A tryptophan on a strand of the target, a minor capsid protein, marked the binding site. Around it lay other aromatic strand residues, a loop bearing proline and phenylalanine, and the proline-rich N-terminal segment.

Target sequence: MKLPKVPKEACQQSVILKVKEEEADDWGKHGTANVTINNCVVQLGTVYSGSNNDRQVVANGIIFLYAGITTPLPTMSKDMLGSAIEYQGKEYTIKTINENLEPFSKKLWSYELEIM

The starting design was a 94-residue minibinder that met this surface with its first two helices.

Starting sequence: DDDDNVSMKRLLVQEVYRAVRWFDDMKKNDDDKDKLLKIILKFADELEDFAKELLKEFKDDEDYKDEVKDLKKVLRLLKDLRRRAIRVLRRSSQ

Predicted starting complex, target first:
């Protein structure tokens, strides 16, 4: 018996991940490479802070990357914390990376990226 | 293995919440509703079948009463999801 996974039809969103390049330029600076990630799920939540007259919107959301569905599927190690992700013309920062493995095979099931 | 089954229950719960969220988000959009609703119903059927099979692994075991509670909750959520999806599908066929 195999655990059902979300259908690809539910994974129709795309994001741009900005990956720091390993090689520095002539000035010792590392550029970023843009990776367009397709077939993911983006769930934005709005978090407010402060009083009614001084409320600030703190954008909060989760991006789901599903093994076998999302393409390309970059390795989301701790090095990716703080990376920029662009969605719908807005830039967010990866704050937390959660890795889910399939319990029997121990193969990657999904990543959950918490963004702000 | 019982620890593997507990982990499987955790992933199943996540997949059910994804299905519910996907249905709620889709109600905001009108494109291809009928096709997507049919896919959701198929996914819900698969999740329900898996939940019933996994429930057999924990049934009548006092050590796993929380897992049984979660699986019964998931089955109720799936029943509700199916009912709501069918209602929308019938309206969109007008």
């Amino acid at each position: 018996m195999k655990l059902p996974k979300v259908p690809k039809e539910a994974c129709q969103q795309s994001v741009i991940l900005k990956v720091k390049e390993e090689e520095a330029d002539d000035w010792g600076k590392h550029g970023t490479a843009n990776v367009t990630i397709n077939n993911c799920v983006v769930q934005l939540g709005t978090v407010y802070s402060g009083s009614n007259n001084d409320r600030q919107v703190v954008a909060n959301g989760i991006i789901f990357l599903y093994a076998g569905i999302t393409t390309p599927l970059p390795t989301m190690s701790k090095d990716m914390l703080g990376s920029a992700i662009e969605y719908q013309g807005k830039e967010y920062t990866i704050k937390t990376i959660n890795e889910n493995l399939e319990p029997f095979s121990k193969k990657l099931w999904s990543y959950e990226l918490e963004i702000m | 293995d019982d620890d593997d089954n507990v982990s499987m229950k955790r992933l199943l719960v996540q997949e059910v919440y994804r299905a519910v969220r996907w249905f709620d988000d889709m109600k905001k959009n009108d494109d291809d509703k009928d096709k997507l609703l049919k896919i959701i119903l198929k996914f819900a059927d698969e999740l329900e079948d898996f939940a019933k099979e996994l429930l057999k692994e924990f049934k009548d075991d006092e050590d796993y009463k929380d897992e049984v509670k979660d699986l019964k909750k998931v089955l109720r959520l799936l029943k509700d999801l199916r009912r709501r999806a069918i209602r929308v599908l019938r309206r969109s066929s007008q």

All structures and all effects on binding described here were predicted by computation, not measured. Each mutant was made from the best design so far, called the baseline, and compared with it.

## Mutant 1

The changes p.Ser7Ile/p.Leu12Gln fell in binder helix 1, where Ser7 had rested against target Pro103 and Leu12 against target Leu3. Predicted binding was much weaker, and the starting design remained the baseline. Neither new side chain held a steady contact, the binder shifted, and its Asp4 lost target Phe104 and Lys106. A branched residue beside the loop, a polar one beside the leucine, or both may have unseated the helix.

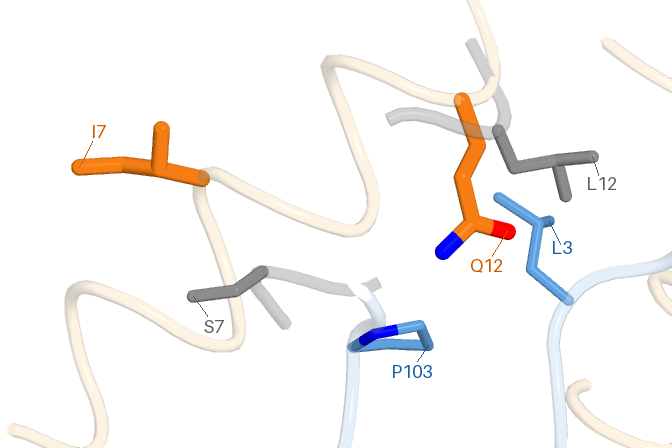
Close-up of p.Ser7Ile/p.Leu12Gln with the old binder laid onto the new pose, showing old side chains in gray, new ones in orange, and target Leu3 and Pro103 in blue. Here and below, any dashes link polar atoms that lie close in one sampled model; only those that persist from model to model count as bonds in the text.

## Mutant 2

In p.Ser7Tyr/p.Met8Lys/p.Leu12Met, the same positions changed along with binder Met8, which had touched target Leu3, Pro103 and Phe104. The modelled interaction weakened sharply. Tyr7 formed a hydrogen bond to the backbone of target Leu101 and Met12 stayed on target Leu3, but Lys8 no longer reached that leucine, and the salt bridge to target Lys106 disappeared. A charge against the nonpolar loop was a plausible cost, although it was not tested alone.

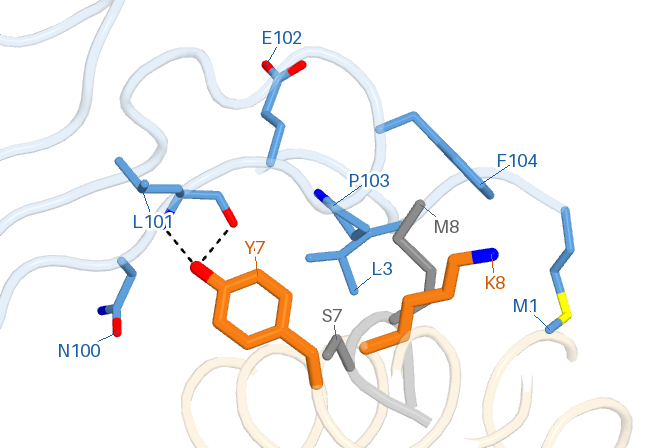
The changes p.Ser7Tyr/p.Met8Lys near target Leu3, Leu101, Pro103 and Phe104.

## Mutant 3

This mutant carried p.Asp4Val/p.Leu36Pro/p.Glu46Gln. Binder Asp4 had touched target Phe104 and formed the salt bridge with Lys106, while in helix 2, Leu36 had met target Glu9 and Glu46 target Pro4. Predicted binding was essentially unchanged, so the baseline stood. Val4 and Gln46 preserved the packing, whereas the salt bridge and the contact from position 36 were lost, suggesting that both were dispensable.

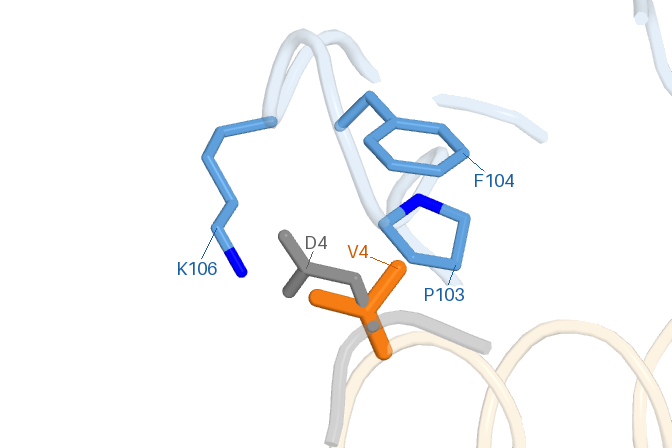
The change p.Asp4Val beside target Pro103, Phe104 and Lys106.

## Mutant 4

Before p.Leu11Ala/p.Leu12Glu, binder Leu11 had nestled among target Leu3, Asn100, Pro103 and the site's tryptophan, Trp109, with its neighbor Leu12 also on target Leu3. A far weaker modelled interaction resulted. Ala11 made no lasting contact, and the binder moved, losing packing on the target's Pro103–Phe104 loop. Shortening the leucine probably emptied a central hydrophobic position, though the charge of Glu12, still against target Leu3, may have contributed.

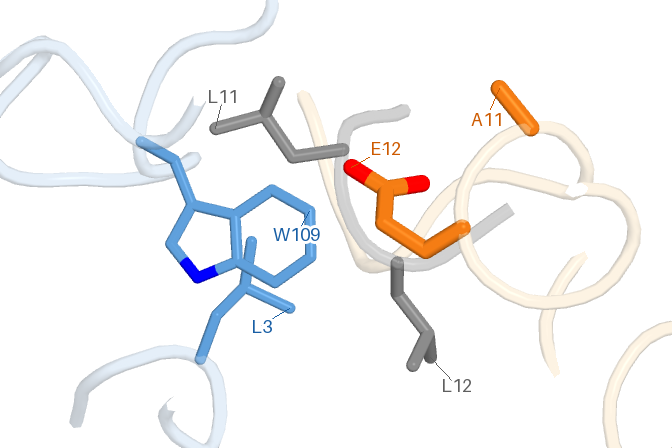
The changes p.Leu11Ala/p.Leu12Glu with target Leu3 and Trp109, the old binder superimposed on the new pose.

## Mutant 5

The pair p.Leu12Tyr/p.Arg18Asn replaced the leucine on target Leu3 and a helix 1 arginine that had lain against target Phe64 and hydrogen-bonded to Tyr66. Predicted binding became much weaker. Both new residues kept those partners, so local contacts did not explain the loss. However, binder positions 4, 7 and 8 lost contacts with the target loop, perhaps because the bulky tyrosine altered how the helix sat.

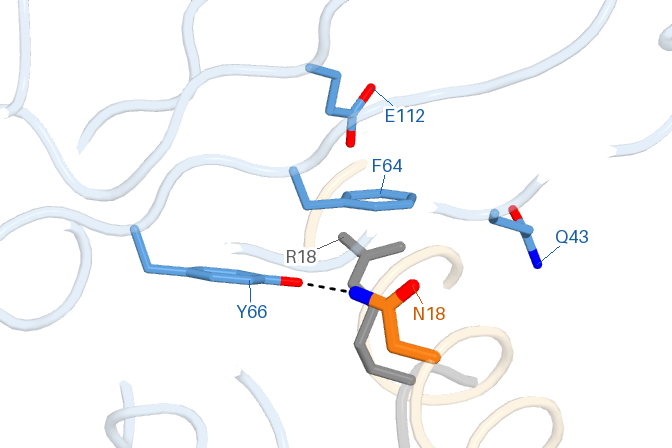
The change p.Arg18Asn among target Gln43, Phe64, Tyr66 and Glu112.

## Mutant 6

With p.Asp4Leu/p.Met8Ile, two binder residues that had shared target Phe104 changed together. The modelled interaction got weaker, and the starting design was again retained. Leu4 and Ile8 touched only target Pro103, which binder Ser7 no longer reached. Since the salt bridge had been expendable in mutant 3, lost packing on the phenylalanine was the likelier cause, possibly reflecting a poor fit of β-branched isoleucine.

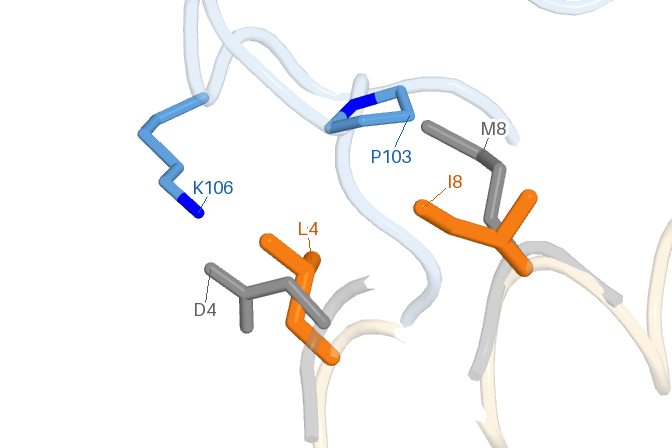
The changes p.Asp4Leu/p.Met8Ile with target Pro103 and Lys106, the old binder overlaid on the new pose.

## Mutant 7

The changes p.Leu12Val/p.Glu46Gln shortened the side chain on target Leu3 and neutralized one on target Pro4. They left predicted binding about where it was and were not kept. Each new residue retained its partner, while binder Glu15 traded a backbone hydrogen bond with target Val6 for packing against Leu3 and Val6. A smaller aliphatic residue apparently sufficed at position 12, and the charge at 46 again seemed unnecessary.

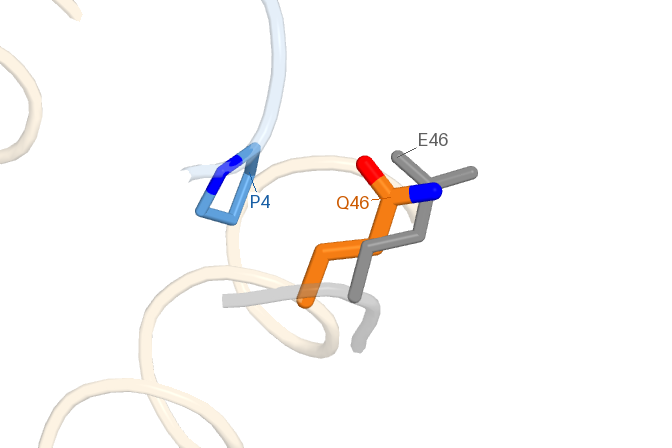
The change p.Glu46Gln next to target Pro4.

## Mutant 8

In p.Asn5Tyr/p.Arg18Leu, tyrosine replaced a helix 1 asparagine that had only grazed target Phe104, and leucine replaced the arginine on target Phe64 and Tyr66. The modelled interaction grew stronger, and this mutant became the baseline. Tyr5 lay against target Met1 and Phe104. Leu18 gave up the hydrogen bond but packed against target Val6, Val41 and Tyr66. Added hydrophobic contact at separate points along the helix probably accounted for the gain, although neither change could be credited alone.

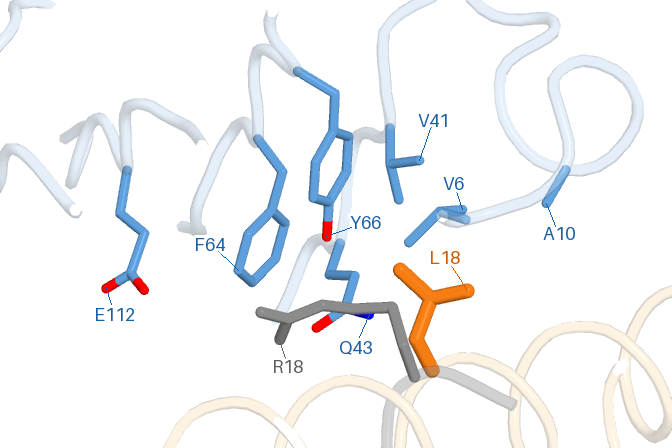
The change p.Arg18Leu with target Val6, Val41, Phe64, Tyr66 and their neighbors.

## Mutant 9

Next came p.Met8Ala/p.Trp22Phe/p.Phe43Trp. In the baseline, binder Met8 had touched target Pro103 and Phe104; Trp22 had covered target Pro7, Glu9 and Ala10; and Phe43, in helix 2, had met target Val6 and Pro7. Predicted binding was stronger, and all three changes were carried into a new baseline. Ala8 kept the loop contacts despite its size. Phe22 released target Pro7, while Trp43 held its predecessor's partners and extended to target Ala10. The exchanged aromatics may have fitted the N-terminal segment better, or alanine may have let the helix settle more easily against the loop.

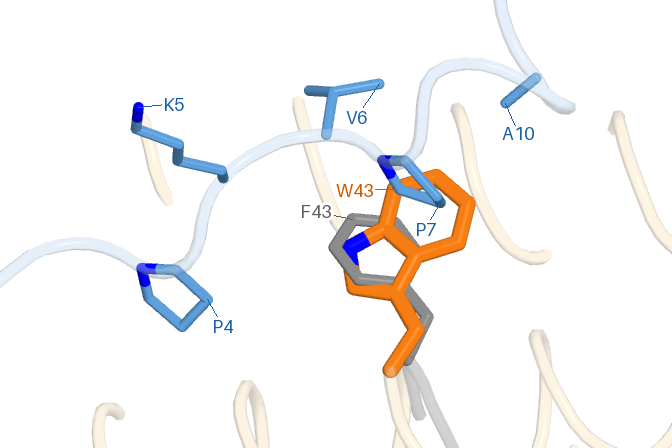
The change p.Phe43Trp alongside target Pro4, Lys5, Val6, Pro7 and Ala10.

## Mutant 10

Two charges were reversed by p.Arg21Asp/p.Lys56Glu. Binder Arg21 had leaned on target Gln43, whereas Lys56 had no stable partner on the target. No appreciable difference in the modelled interaction followed, and the baseline stayed. Asp21 hydrogen-bonded to the same glutamine and Glu56 remained uninvolved, consistent with peripheral positions that tolerated either charge.

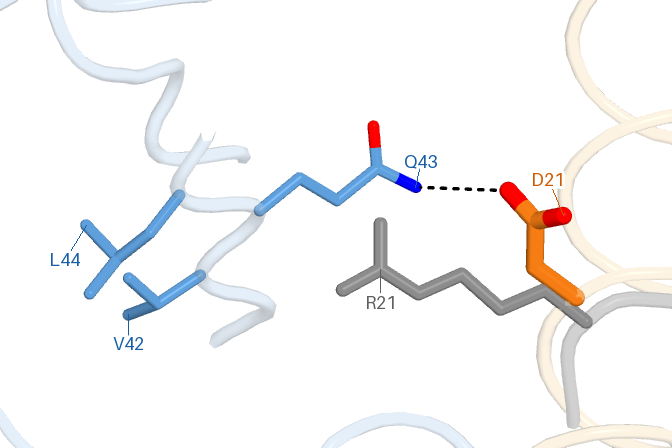
The change p.Arg21Asp near target Val42, Gln43 and Leu44.

## Mutant 11

The set p.Tyr5Glu/p.Glu15Lys/p.Glu53Ala altered the tyrosine on target Met1 and Phe104, a helix 1 glutamate on target Val6, and a helix 2 glutamate that had brushed target Met1. Predicted binding was far weaker. Glu5 scarcely reached the phenylalanine, Ala53 stayed marginal, and Lys15 lay against target Val6, Tyr66 and Trp109. The likely costs were lost aromatic packing and a positive charge in a largely nonpolar patch, in unknown proportions.

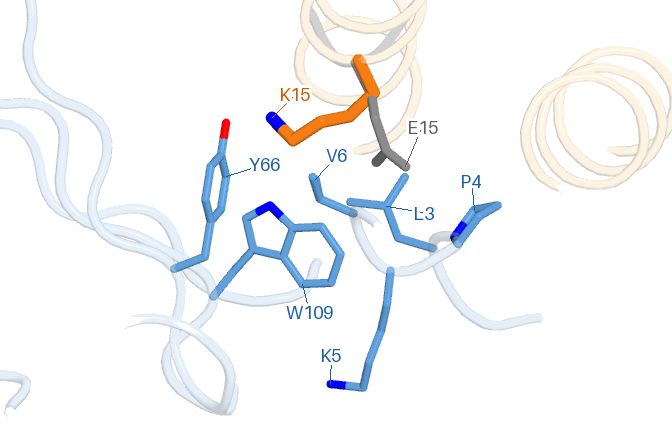
The change p.Glu15Lys amid target residues including Val6, Tyr66 and Trp109.

## Mutant 12

Both changes in p.Phe50Leu/p.Glu53Leu lay in helix 2, where binder Phe50 had spanned target Met1 through Pro4 and Glu53 had skimmed target Met1. The modelled interaction held about level, and neither was adopted. Leu50 kept only target Met1 and Leu3, while Leu53 made firmer contact with the methionine. The loss and gain may have offset each other, or both may have mattered little.

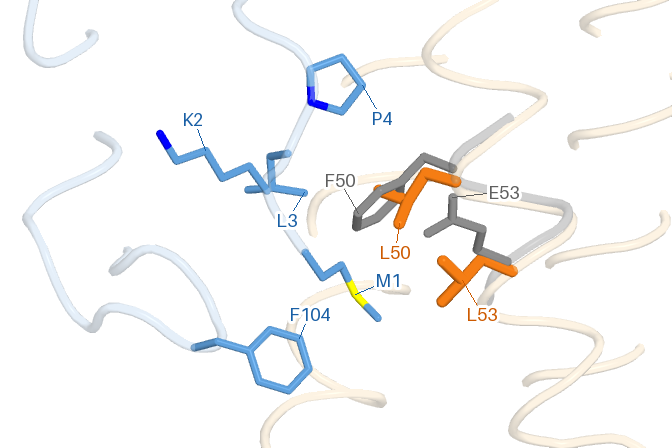
The changes p.Phe50Leu/p.Glu53Leu with target Met1 through Pro4 and Phe104.

## Mutant 13

In p.Leu18Tyr/p.Phe50Leu/p.Glu53Val, the same helix 2 positions changed together with binder Leu18, which had contacted target Val6, Val41 and Tyr66. Predicted binding was comparable to that of the baseline, which was retained. Tyr18 kept both valines, left target Tyr66, and reached target Ala10, hydrogen-bonding to its backbone. Leu50 and Val53 behaved like the preceding pair. Position 18 therefore seemed to accept either an aliphatic or an aromatic group against the valines.

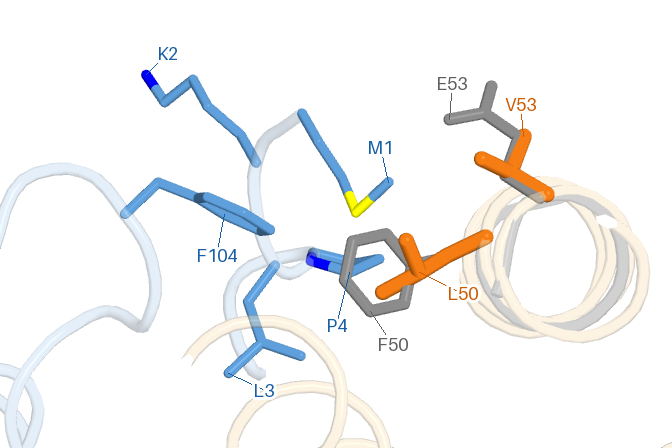
The changes p.Phe50Leu/p.Glu53Val with target Met1 through Pro4 and Phe104.

## Mutant 14

The changes p.Glu15Pro/p.Arg21Tyr replaced helix 1 residues that had touched target Val6 and Gln43, respectively. Weaker predicted binding followed. Pro15 met target Trp109, and Tyr21 made only glancing contact with the glutamine. Earlier in the helix, binder Arg10 lost its hydrogen bond to target Asn100, and binder Asp4 and Leu11 lost target Pro103. Proline lacks a backbone amide hydrogen and may have distorted the helix, which would account for these distant losses.

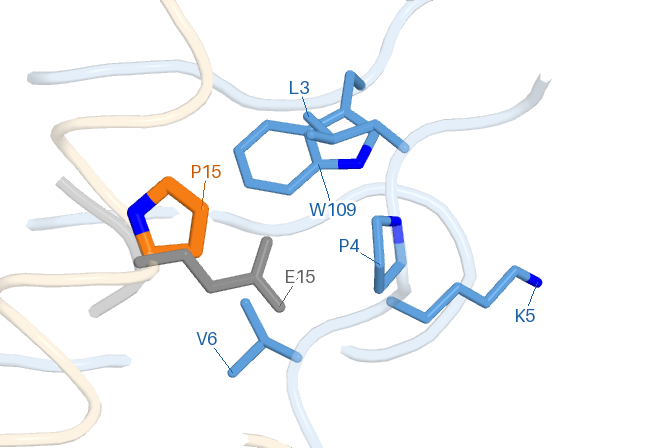
The change p.Glu15Pro beside target Leu3 through Val6 and Trp109.

## Mutant 15

This mutant combined p.Leu11Asn/p.Glu15Ala/p.Phe22Leu. Binder Leu11 had sat among target Leu3, Asn100, Pro103 and Trp109, Glu15 against target Val6, and Phe22 against target Glu9 and Ala10. The modelled interaction became much weaker. Asn11 hydrogen-bonded to target Asn100 but lost the proline, Ala15 had no persistent contact, and Leu22 kept only target Ala10. Together with mutant 4, this suggested a need for hydrophobic bulk at position 11, although neither mutant isolated it.

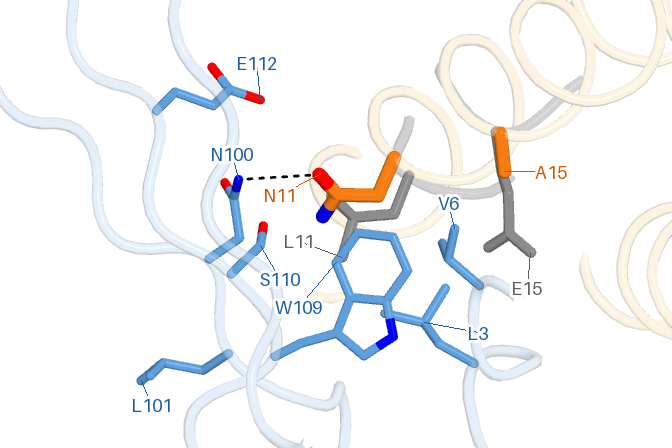
The changes p.Leu11Asn/p.Glu15Ala among target residues including Leu3, Val6, Asn100 and Trp109.

## Mutant 16

The changes p.Glu15Asp/p.Arg21Asp/p.Lys35Tyr affected the binder residues on target Val6 and Gln43, plus a helix 2 lysine that had hardly reached target Glu9. Predicted binding showed little change, and the baseline was kept. Both aspartates touched the target only lightly, while Tyr35 packed against and hydrogen-bonded to target Glu9. A shorter acid appeared acceptable at position 15, unless the new tyrosine contact masked a loss.

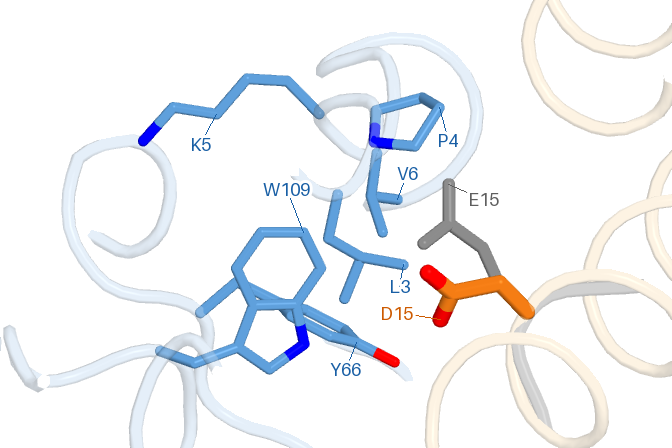
The change p.Glu15Asp near target Leu3 through Val6, Tyr66 and Trp109.

## The resulting design

The best design overall was mutant 9, which differed from the start by p.Asn5Tyr/p.Met8Ala/p.Arg18Leu/p.Trp22Phe/p.Phe43Trp. Its predicted binding was far stronger than that of the starting design, and its interface was modelled with confidence.

Final sequence: DDDDYVSAKRLLVQEVYLAVRFFDDMKKNDDDKDKLLKIILKWADELEDFAKELLKEFKDDEDYKDEVKDLKKVLRLLKDLRRRAIRVLRRSSQ

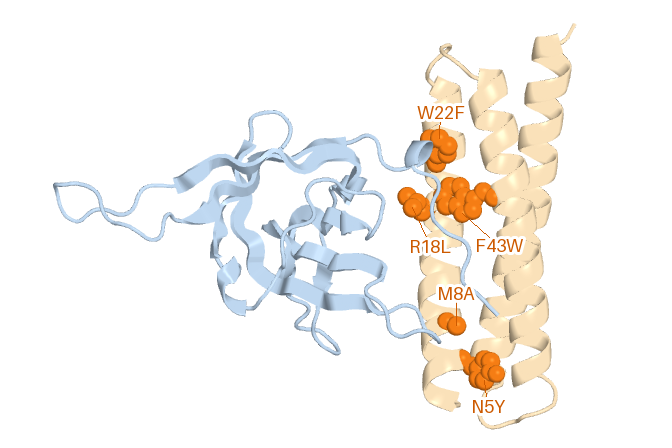
The whole final complex, with the target in pale blue, the binder in pale orange, and side chains that differ from the start as orange spheres.

## What the predictions favored

The predictions favored a largely hydrophobic stripe along binder helix 1, though each assignment was inferred from changes made in groups. At its center was Leu11, against target Leu3, Asn100, Pro103 and Trp109. Toward one end, an aromatic residue at position 5 reached target Met1 and Phe104, and alanine sufficed at position 8. Toward the other, leucine or tyrosine at position 18 covered target Val6 and Val41. Binder Phe22 and Trp43 together covered target Val6, Pro7, Glu9 and Ala10, while phenylalanine or leucine at position 50 met the target's N-terminus.

Among polar residues, an acid was favored at position 15, and the best design had hydrogen bonds from binder Arg10 to target Asn100 and from binder Gln14 to target Glu112, neither tested directly. The original charges at binder positions 4, 21, 46 and 53 appeared dispensable.

The predictions argued against a small or polar residue at binder position 11; lysine, proline or alanine at 15; lysine or isoleucine at 8; glutamate at 5; and asparagine at 18. Bulky residues at 7, and every replacement tried at 12 except valine, also appeared only in mutants with much weaker predicted binding. New hydrogen bonds did not rescue designs that had lost nonpolar packing around target Leu3, Pro103 and Phe104.